# Mutating a minibinder against TsaE

A phenylalanine sits on a loop of the target, the tRNA threonylcarbamoyladenosine biosynthesis protein TsaE from Flavobacteriales, beside a helical surface of mixed polar and nonpolar residues. A 78-residue minibinder covers this site with its second and third helices. All structures and binding outcomes here are computed predictions, not laboratory measurements.

Target sequence: MKFYARNEKDLINISSDFLELMKEYKCFAFNGEMGVGKTTFISYLVKAMGIVDQVSSPTYGYVNEYESPFFGTVYHFDLYRIEDESEAYDIGIEEYIYRDNVVFIEWAEKIENLLPEDCVWINITKDDLGGRTIETEI

Starting binder: NPETEEERERRERMKEKMRKELTKAAEELGGPPSPPLELFISNYAAVAAQLSPNGEDEEEIKRIVLRIFVKTVKLFQQ

Predicted complex (target, then binder):
Amino acid sequence: MKFYARNEKDLINISSDFLELMKEYKCFAFNGEMGVGKTTFISYLVKAMGIVDQVSSPTYGYVNEYESPFFGTVYHFDLYRIEDESEAYDIGIEEYIYRDNVVFIEWAEKIENLLPEDCVWINITKDDLGGRTIETEI
Amino acid sequence: NPETEEERERRERMKEKMRKELTKAAEELGGPPSPPLELFISNYAAVAAQLSPNGEDEEEIKRIVLRIFVKTVKLFQQ
């Protein structure tokens, strides 16, 4: 799948095209440069899933937990500050990515060896006009 | 990031417009679970206020939200 967003309204619209994918797949790894819009797009994916509230205050500064009446518990990891896979293992990330819950992972290349084989990679790139391409091989 | 009085009033008007249209769509789909409808309204009214501070894209954002709501409900009705 491949989409082009000119602006944030386009990102909101594109988020709805991922709903079927998020029902079929559980682990989503986001690739893109800092400031490209990974966190913003994840926030729209979460909203499209019909989020109730953020269920927990993050005890750790790298995970957010949400509850959806449609998808159940949803996790969002931002691994920017994680230095290696050992640190990610210590925070228990494997326990989240092998559950039957949707997990979004920013900076997932830091834990490439911990990811399940069916993890879906979502690539976000920025062009010279400030547009974004959102792409996955599925 | 304090919301102005005018911004708050626009957000509340947007909520009411969304509620009206989403309620109609939910009735056509066989009646809504109350929490999903109000969750969509709350989530996207804040987004609409942020992206359309002067109301210039309000109708477009409303149509997008309606489409998302209908897609999500249909996907999980089966």

That phenylalanine is target Phe70. Every mutation is in the binder, and each variant is compared with its parent, the best design so far.

## Asn43 to Tyr and Thr72 to Trp

Asn43, in helix 2, lies against target Lys47 and hydrogen-bonds to the backbone of target Ile51. Thr72, in helix 3, touches target Phe70. Per the model, the pair probably lowers affinity sharply. No reliable binding arrangement emerges. Either ring may crowd the interface, but their effects cannot be separated.

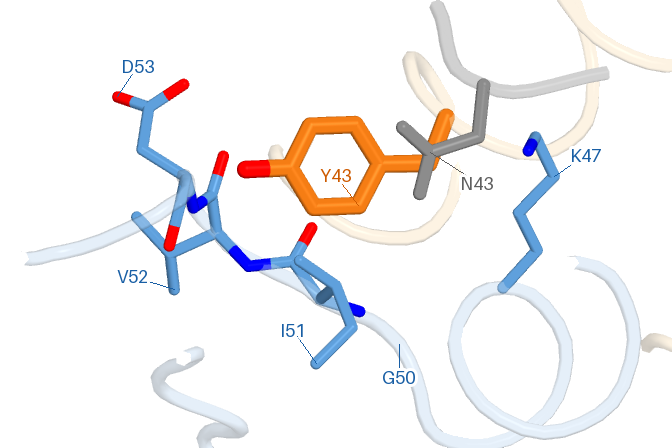
Asn43 to Tyr, overlaid on the parent's pose, with the old side chain gray, the new one orange, and target residues including Lys47 and Ile51 blue. The close-ups each come from a single predicted structure, whose polar contacts are dashed; some don't hold up in repeat predictions, and the text doesn't count them.

## Tyr44 to Asp and Val47 to Phe

In helix 2, binder Tyr44 touches target Lys47 and hydrogen-bonds to the backbone of target Ala48, while Val47 meets the target's Tyr44 and Lys47. This variant is predicted to bind far worse. The model cannot place it with confidence. Aspartate is probably too short to replace tyrosine, and phenylalanine may not fit valine's space.

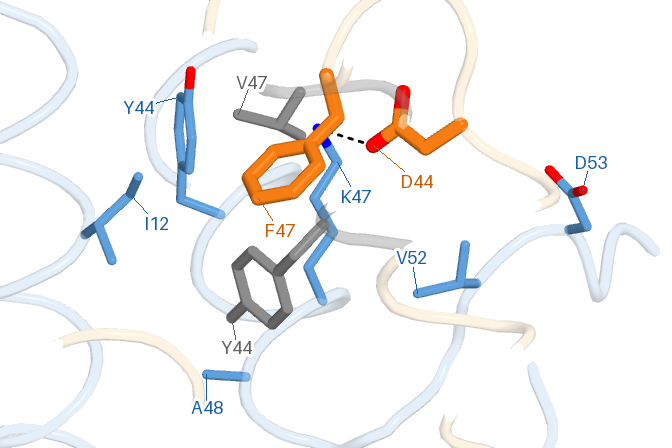
Tyr44 to Asp and Val47 to Phe, near target Tyr44, Lys47 and Ala48.

## Glu60 to Gln

Glu60, in helix 3, forms a salt bridge with target Lys9. In the prediction, glutamine appears to be neutral, so the parent stays. Gln60 still lies against that lysine and hydrogen-bonds to it, suggesting that an uncharged polar partner suffices.

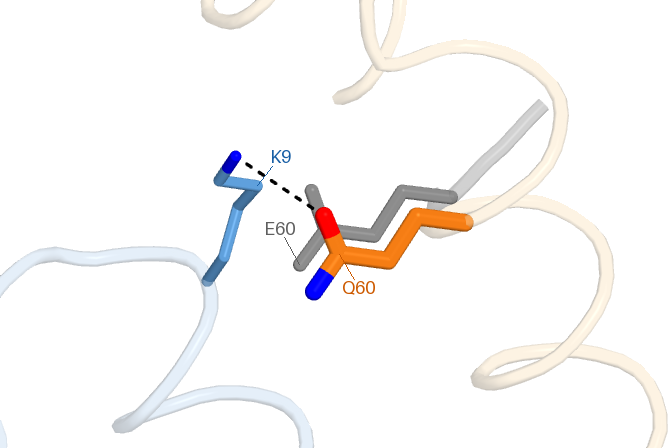
Glu60 to Gln, beside target Lys9.

## Phe76 to Asp

Phe76, late in helix 3, rests against target Lys23, Phe70 and Phe71. Given aspartate here, predicted binding drops steeply. Asp76 touches only Phe70 of the three, and binder Leu75 loses contact with target Glu20 and its backbone hydrogen bond to target Lys23. A small, charged group probably covers this aromatic patch poorly.

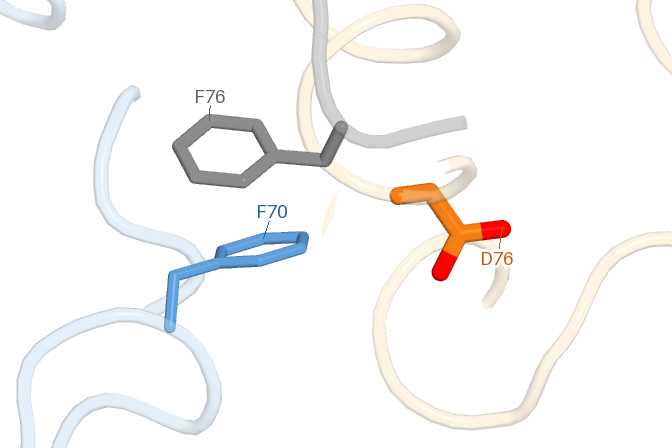
Phe76 to Asp near target Phe70, with the parent overlaid on the variant's pose.

## Leu51 to Val and Lys71 to Gly

Leu51, in helix 2, touches target Glu8. Lys71, in helix 3, hydrogen-bonds to target Ser16 and pairs with the charge of target Asp17. With both mutations in place, modelled binding is much weaker than the parent's. Val51 keeps its neighbor, but Gly71 has no stable contact, and binder Tyr44 loses its hold on target Lys47 and Ala48. Glycine may also loosen the helix, though neither mutation is tested alone.

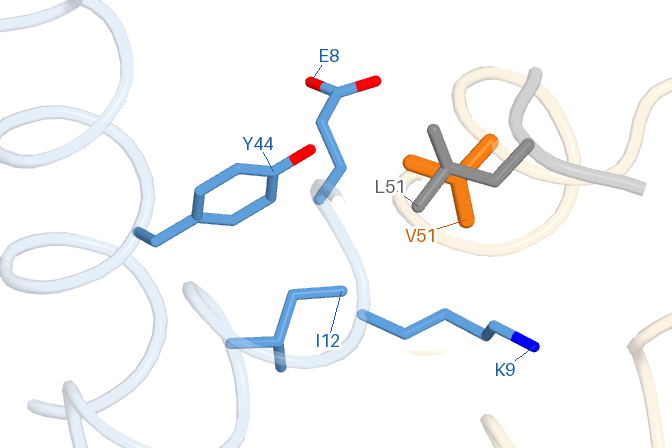
Leu51 to Val, near target Glu8, Lys9, Ile12 and Tyr44.

## Ala48 to Val and Ile64 to Met

Binder Ala48, in helix 2, has no lasting target contact, while Ile64, in helix 3, touches target Ile12 and Asn13. Predicted binding holds, and the parent stays. Val48 remains off the interface, and Met64 additionally reaches target Lys9, a contact that seems to add little.

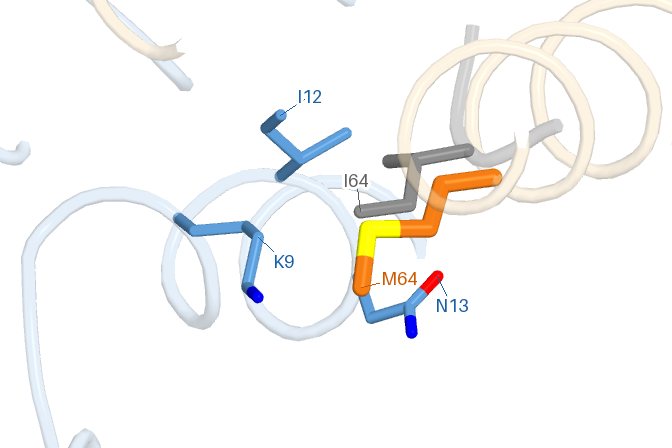
Ile64 to Met, beside target Lys9, Ile12 and Asn13.

## Ile68 to Tyr

Ile68, midway along helix 3, sits against target Ile12, Ser16 and Ala48. Per the model, tyrosine probably lowers affinity greatly. The variant has no dependable pose from which to read contacts. One possibility is that the ring's shape and hydroxyl suit this largely nonpolar pocket poorly.

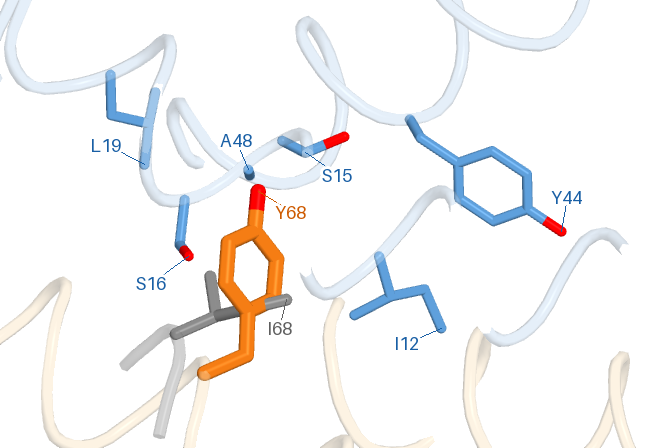
Ile68 to Tyr, among target Ile12, Ser16, Leu19 and Ala48.

## Ile68 to Phe and Thr72 to Ser

The parent's Ile68 meets target Ile12, Ser16 and Ala48, and its Thr72, a turn along, meets target Phe70. The variant is computed to bind far worse. Its placement is again uncertain. The phenyl ring may fit awkwardly, or losing threonine's methyl group may matter.

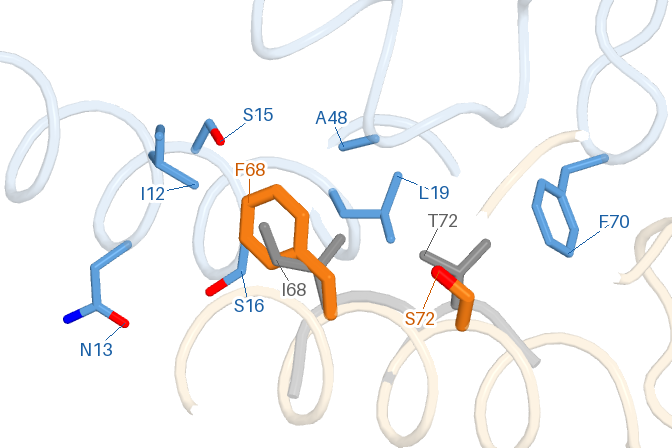
Ile68 to Phe and Thr72 to Ser, near target Ile12, Ser16, Ala48 and Phe70.

## Ile68 to Trp

Tryptophan now replaces the isoleucine facing target Ile12, Ser16 and Ala48. In the prediction, it appears to boost binding greatly, and this variant becomes the parent. Trp68 keeps those neighbors, adds target Ser15 to its surroundings, packs against target Leu19 and Lys47, and hydrogen-bonds to target Ser16. Helix 2 contacts also shift, with binder Asn43 gaining a hydrogen bond to the backbone of target Gly50. Given the tyrosine result, bulk alone is no explanation. More likely, this particular shape fills the pocket well, out to Leu19.

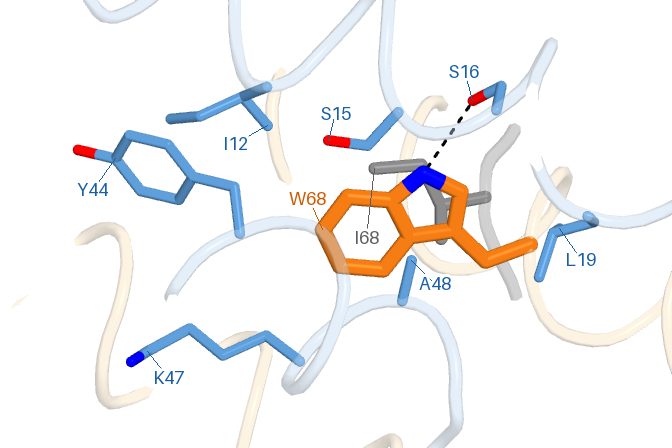
Ile68 to Trp, among target Ile12, Ser16, Leu19, Lys47 and Ala48.

## Arg67 to Lys

In this parent, Arg67 of helix 3 hydrogen-bonds to target Asn13 and Ser16. Given lysine, computed binding drops sharply. Lys67 only grazes target Ser16, and binder Trp68 loses its own hydrogen bond to that serine. Since the charge is unchanged, the cost may come from disturbing this parent's local hydrogen-bond network.

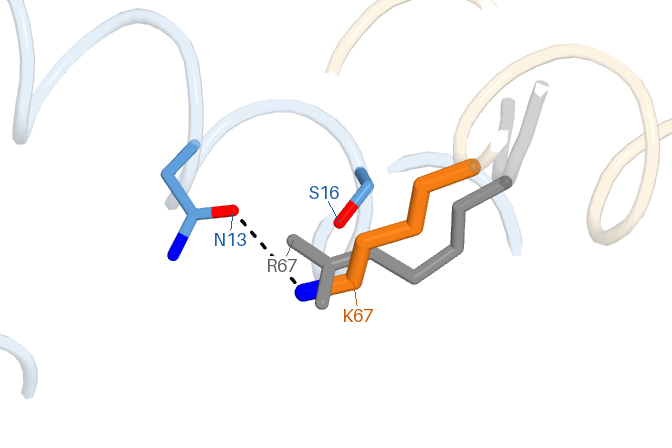
Arg67 to Lys, beside target Asn13 and Ser16.

## Pro36 to Arg and Phe40 to Ala

In helix 2, Pro36 now has no stable target contact, while Phe40 touches target Pro69 and Phe70. With both mutations in place, predicted binding is stronger than the parent's, and both are carried forward. Arg36 and Ala40 each lie against those two loop residues, and binder Gln50 gains a hydrogen bond to target Lys47. Alanine may let the helix settle while arginine's long chain covers the loop, but the credit belongs to the pair.

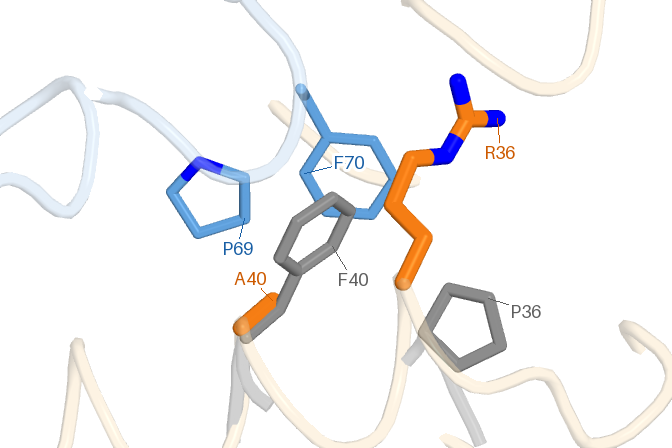
Pro36 to Arg and Phe40 to Ala, beside target Pro69 and Phe70.

## Ile61 to Phe

Ile61, early in helix 3, only brushes target Ile12. Modelled binding with phenylalanine holds, and the parent stays. Phe61 makes fuller contact with that isoleucine, but packing at this margin seems to matter little.

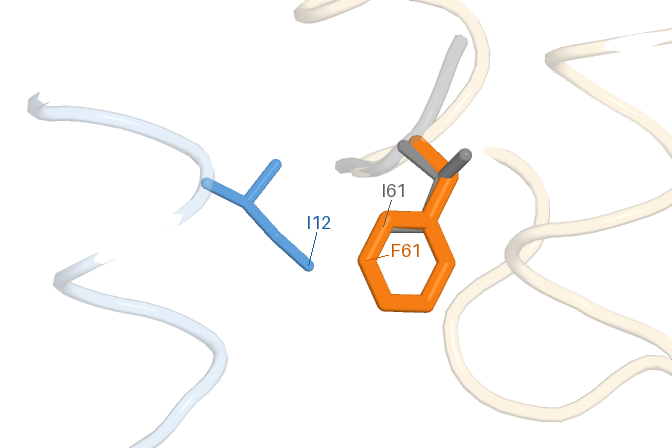
Ile61 to Phe, near target Ile12.

## Trp68 to Met

Trp68 here contacts target Ile12, Ser15, Ser16, Leu19, Lys47 and Ala48. Per the model, methionine probably leaves affinity about the same, so tryptophan is kept. Met68 retains target Ile12, Ser16, Leu19 and Ala48, and binder Lys71 gains a salt bridge with target Asp17. Both methionine and tryptophan reach Leu19, which the original isoleucine does not, so reach and fit may matter more than aromaticity.

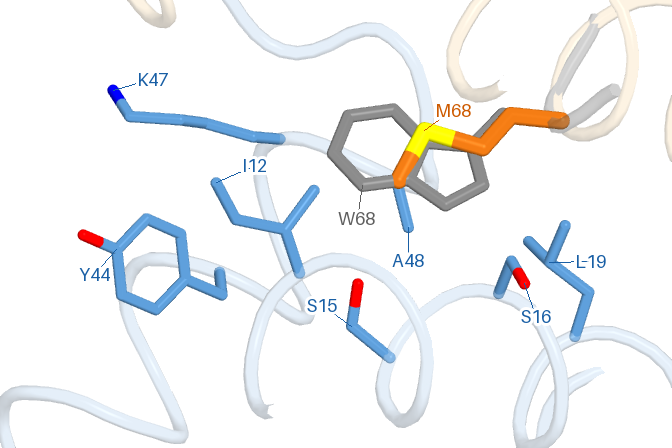
Trp68 to Met, among target Ile12, Ser16, Leu19 and Ala48.

## Gln50 to His

Gln50, in helix 2, hydrogen-bonds to target Lys47 and the backbone of target Val52. The histidine variant is predicted to bind about as well and is not adopted. His50 loses both bonds and just skims the lysine. Such bonds may bring little net gain where water can replace them.

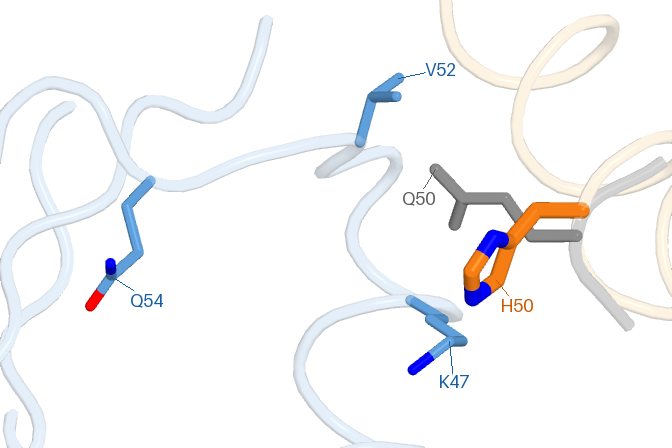
Gln50 to His, near target Lys47, Val52 and Gln54.

## Ala46 to Glu and Val73 to Leu

Ala46, in helix 2, grazes target Val52, and Val73, in helix 3, touches target Phe70. The pair appears neutral in the prediction, leaving the parent in place. Glu46 rests more fully on the valine and Leu73 keeps the phenylalanine contact, so both positions seem to have spare room.

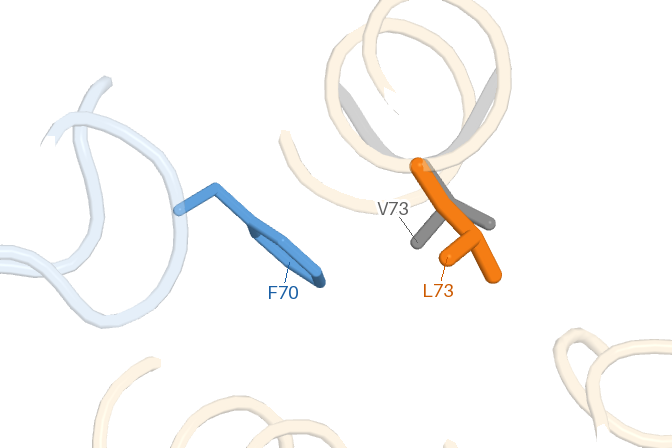
Val73 to Leu, beside target Phe70.

## Ile61 to Val

The parent's Ile61 makes only glancing contact with target Ile12. Given valine, predicted binding stays level, and isoleucine remains. Val61 has no persistent target contact. Together with the phenylalanine variant, this suggests that the position contributes little.

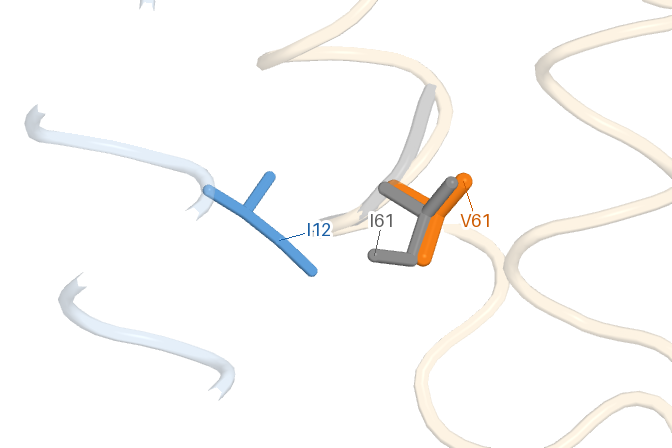
Ile61 to Val, near target Ile12.

## Arg67 to Thr and Leu75 to Met

In helix 3, Arg67 lies against target Ser16, and Leu75 against target Leu19 and Glu20. With both mutations in place, computed binding is about the same as the parent's, and neither is kept. Thr67 scarcely meets the serine, while Met75 adds target Lys23. The contrast with Lys67 may arise because Arg67 already lacks its earlier hydrogen bonds in this parent, or because methionine compensates.

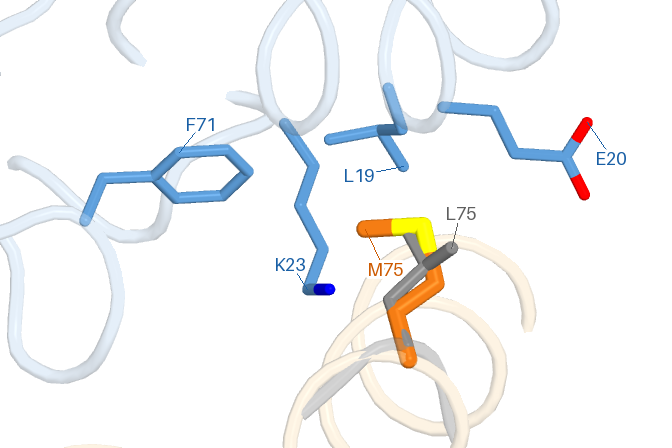
Leu75 to Met, near target Leu19, Glu20, Lys23 and Phe71.

## What the target wants from a binder

The best design carries Pro36 to Arg, Phe40 to Ala and Ile68 to Trp. It is predicted to bind far better than the start, with a confidently modelled interface.

Final binder: NPETEEERERRERMKEKMRKELTKAAEELGGPPSPRLELAISNYAAVAAQLSPNGEDEEEIKRIVLRWFVKTVKLFQQ

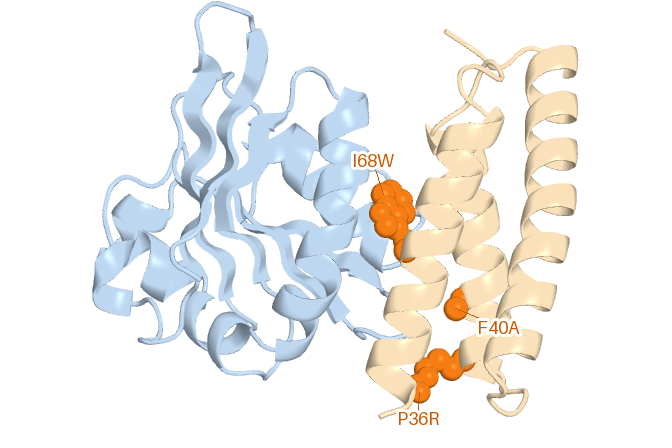
The whole final complex, with the target pale blue, the binder pale orange, and side chains that differ from the start as orange spheres.

The predictions favor a long, largely nonpolar side chain at binder position 68, tryptophan or methionine, spanning target Ile12, Leu19 and Ala48. They also favor covering the loop around target Phe70, with binder Phe76 and the combination of Arg36 and Ala40. Binder positions 50, 60 and 61 tolerate the substitutions tried, as do 46, 48, 64, 73 and 75 within their pairs.

The predictions disfavor aspartate at 76, tyrosine at 68, and lysine in place of a hydrogen-bonded Arg67. Phenylalanine at 68 is suspect too, though it appears only alongside another mutation. On similarly paired evidence, they favor keeping binder Asn43 and Tyr44 for hydrogen bonds to the target backbone, compact Val47 and Thr72 for packing, and Leu51 and Lys71 rather than shorter replacements.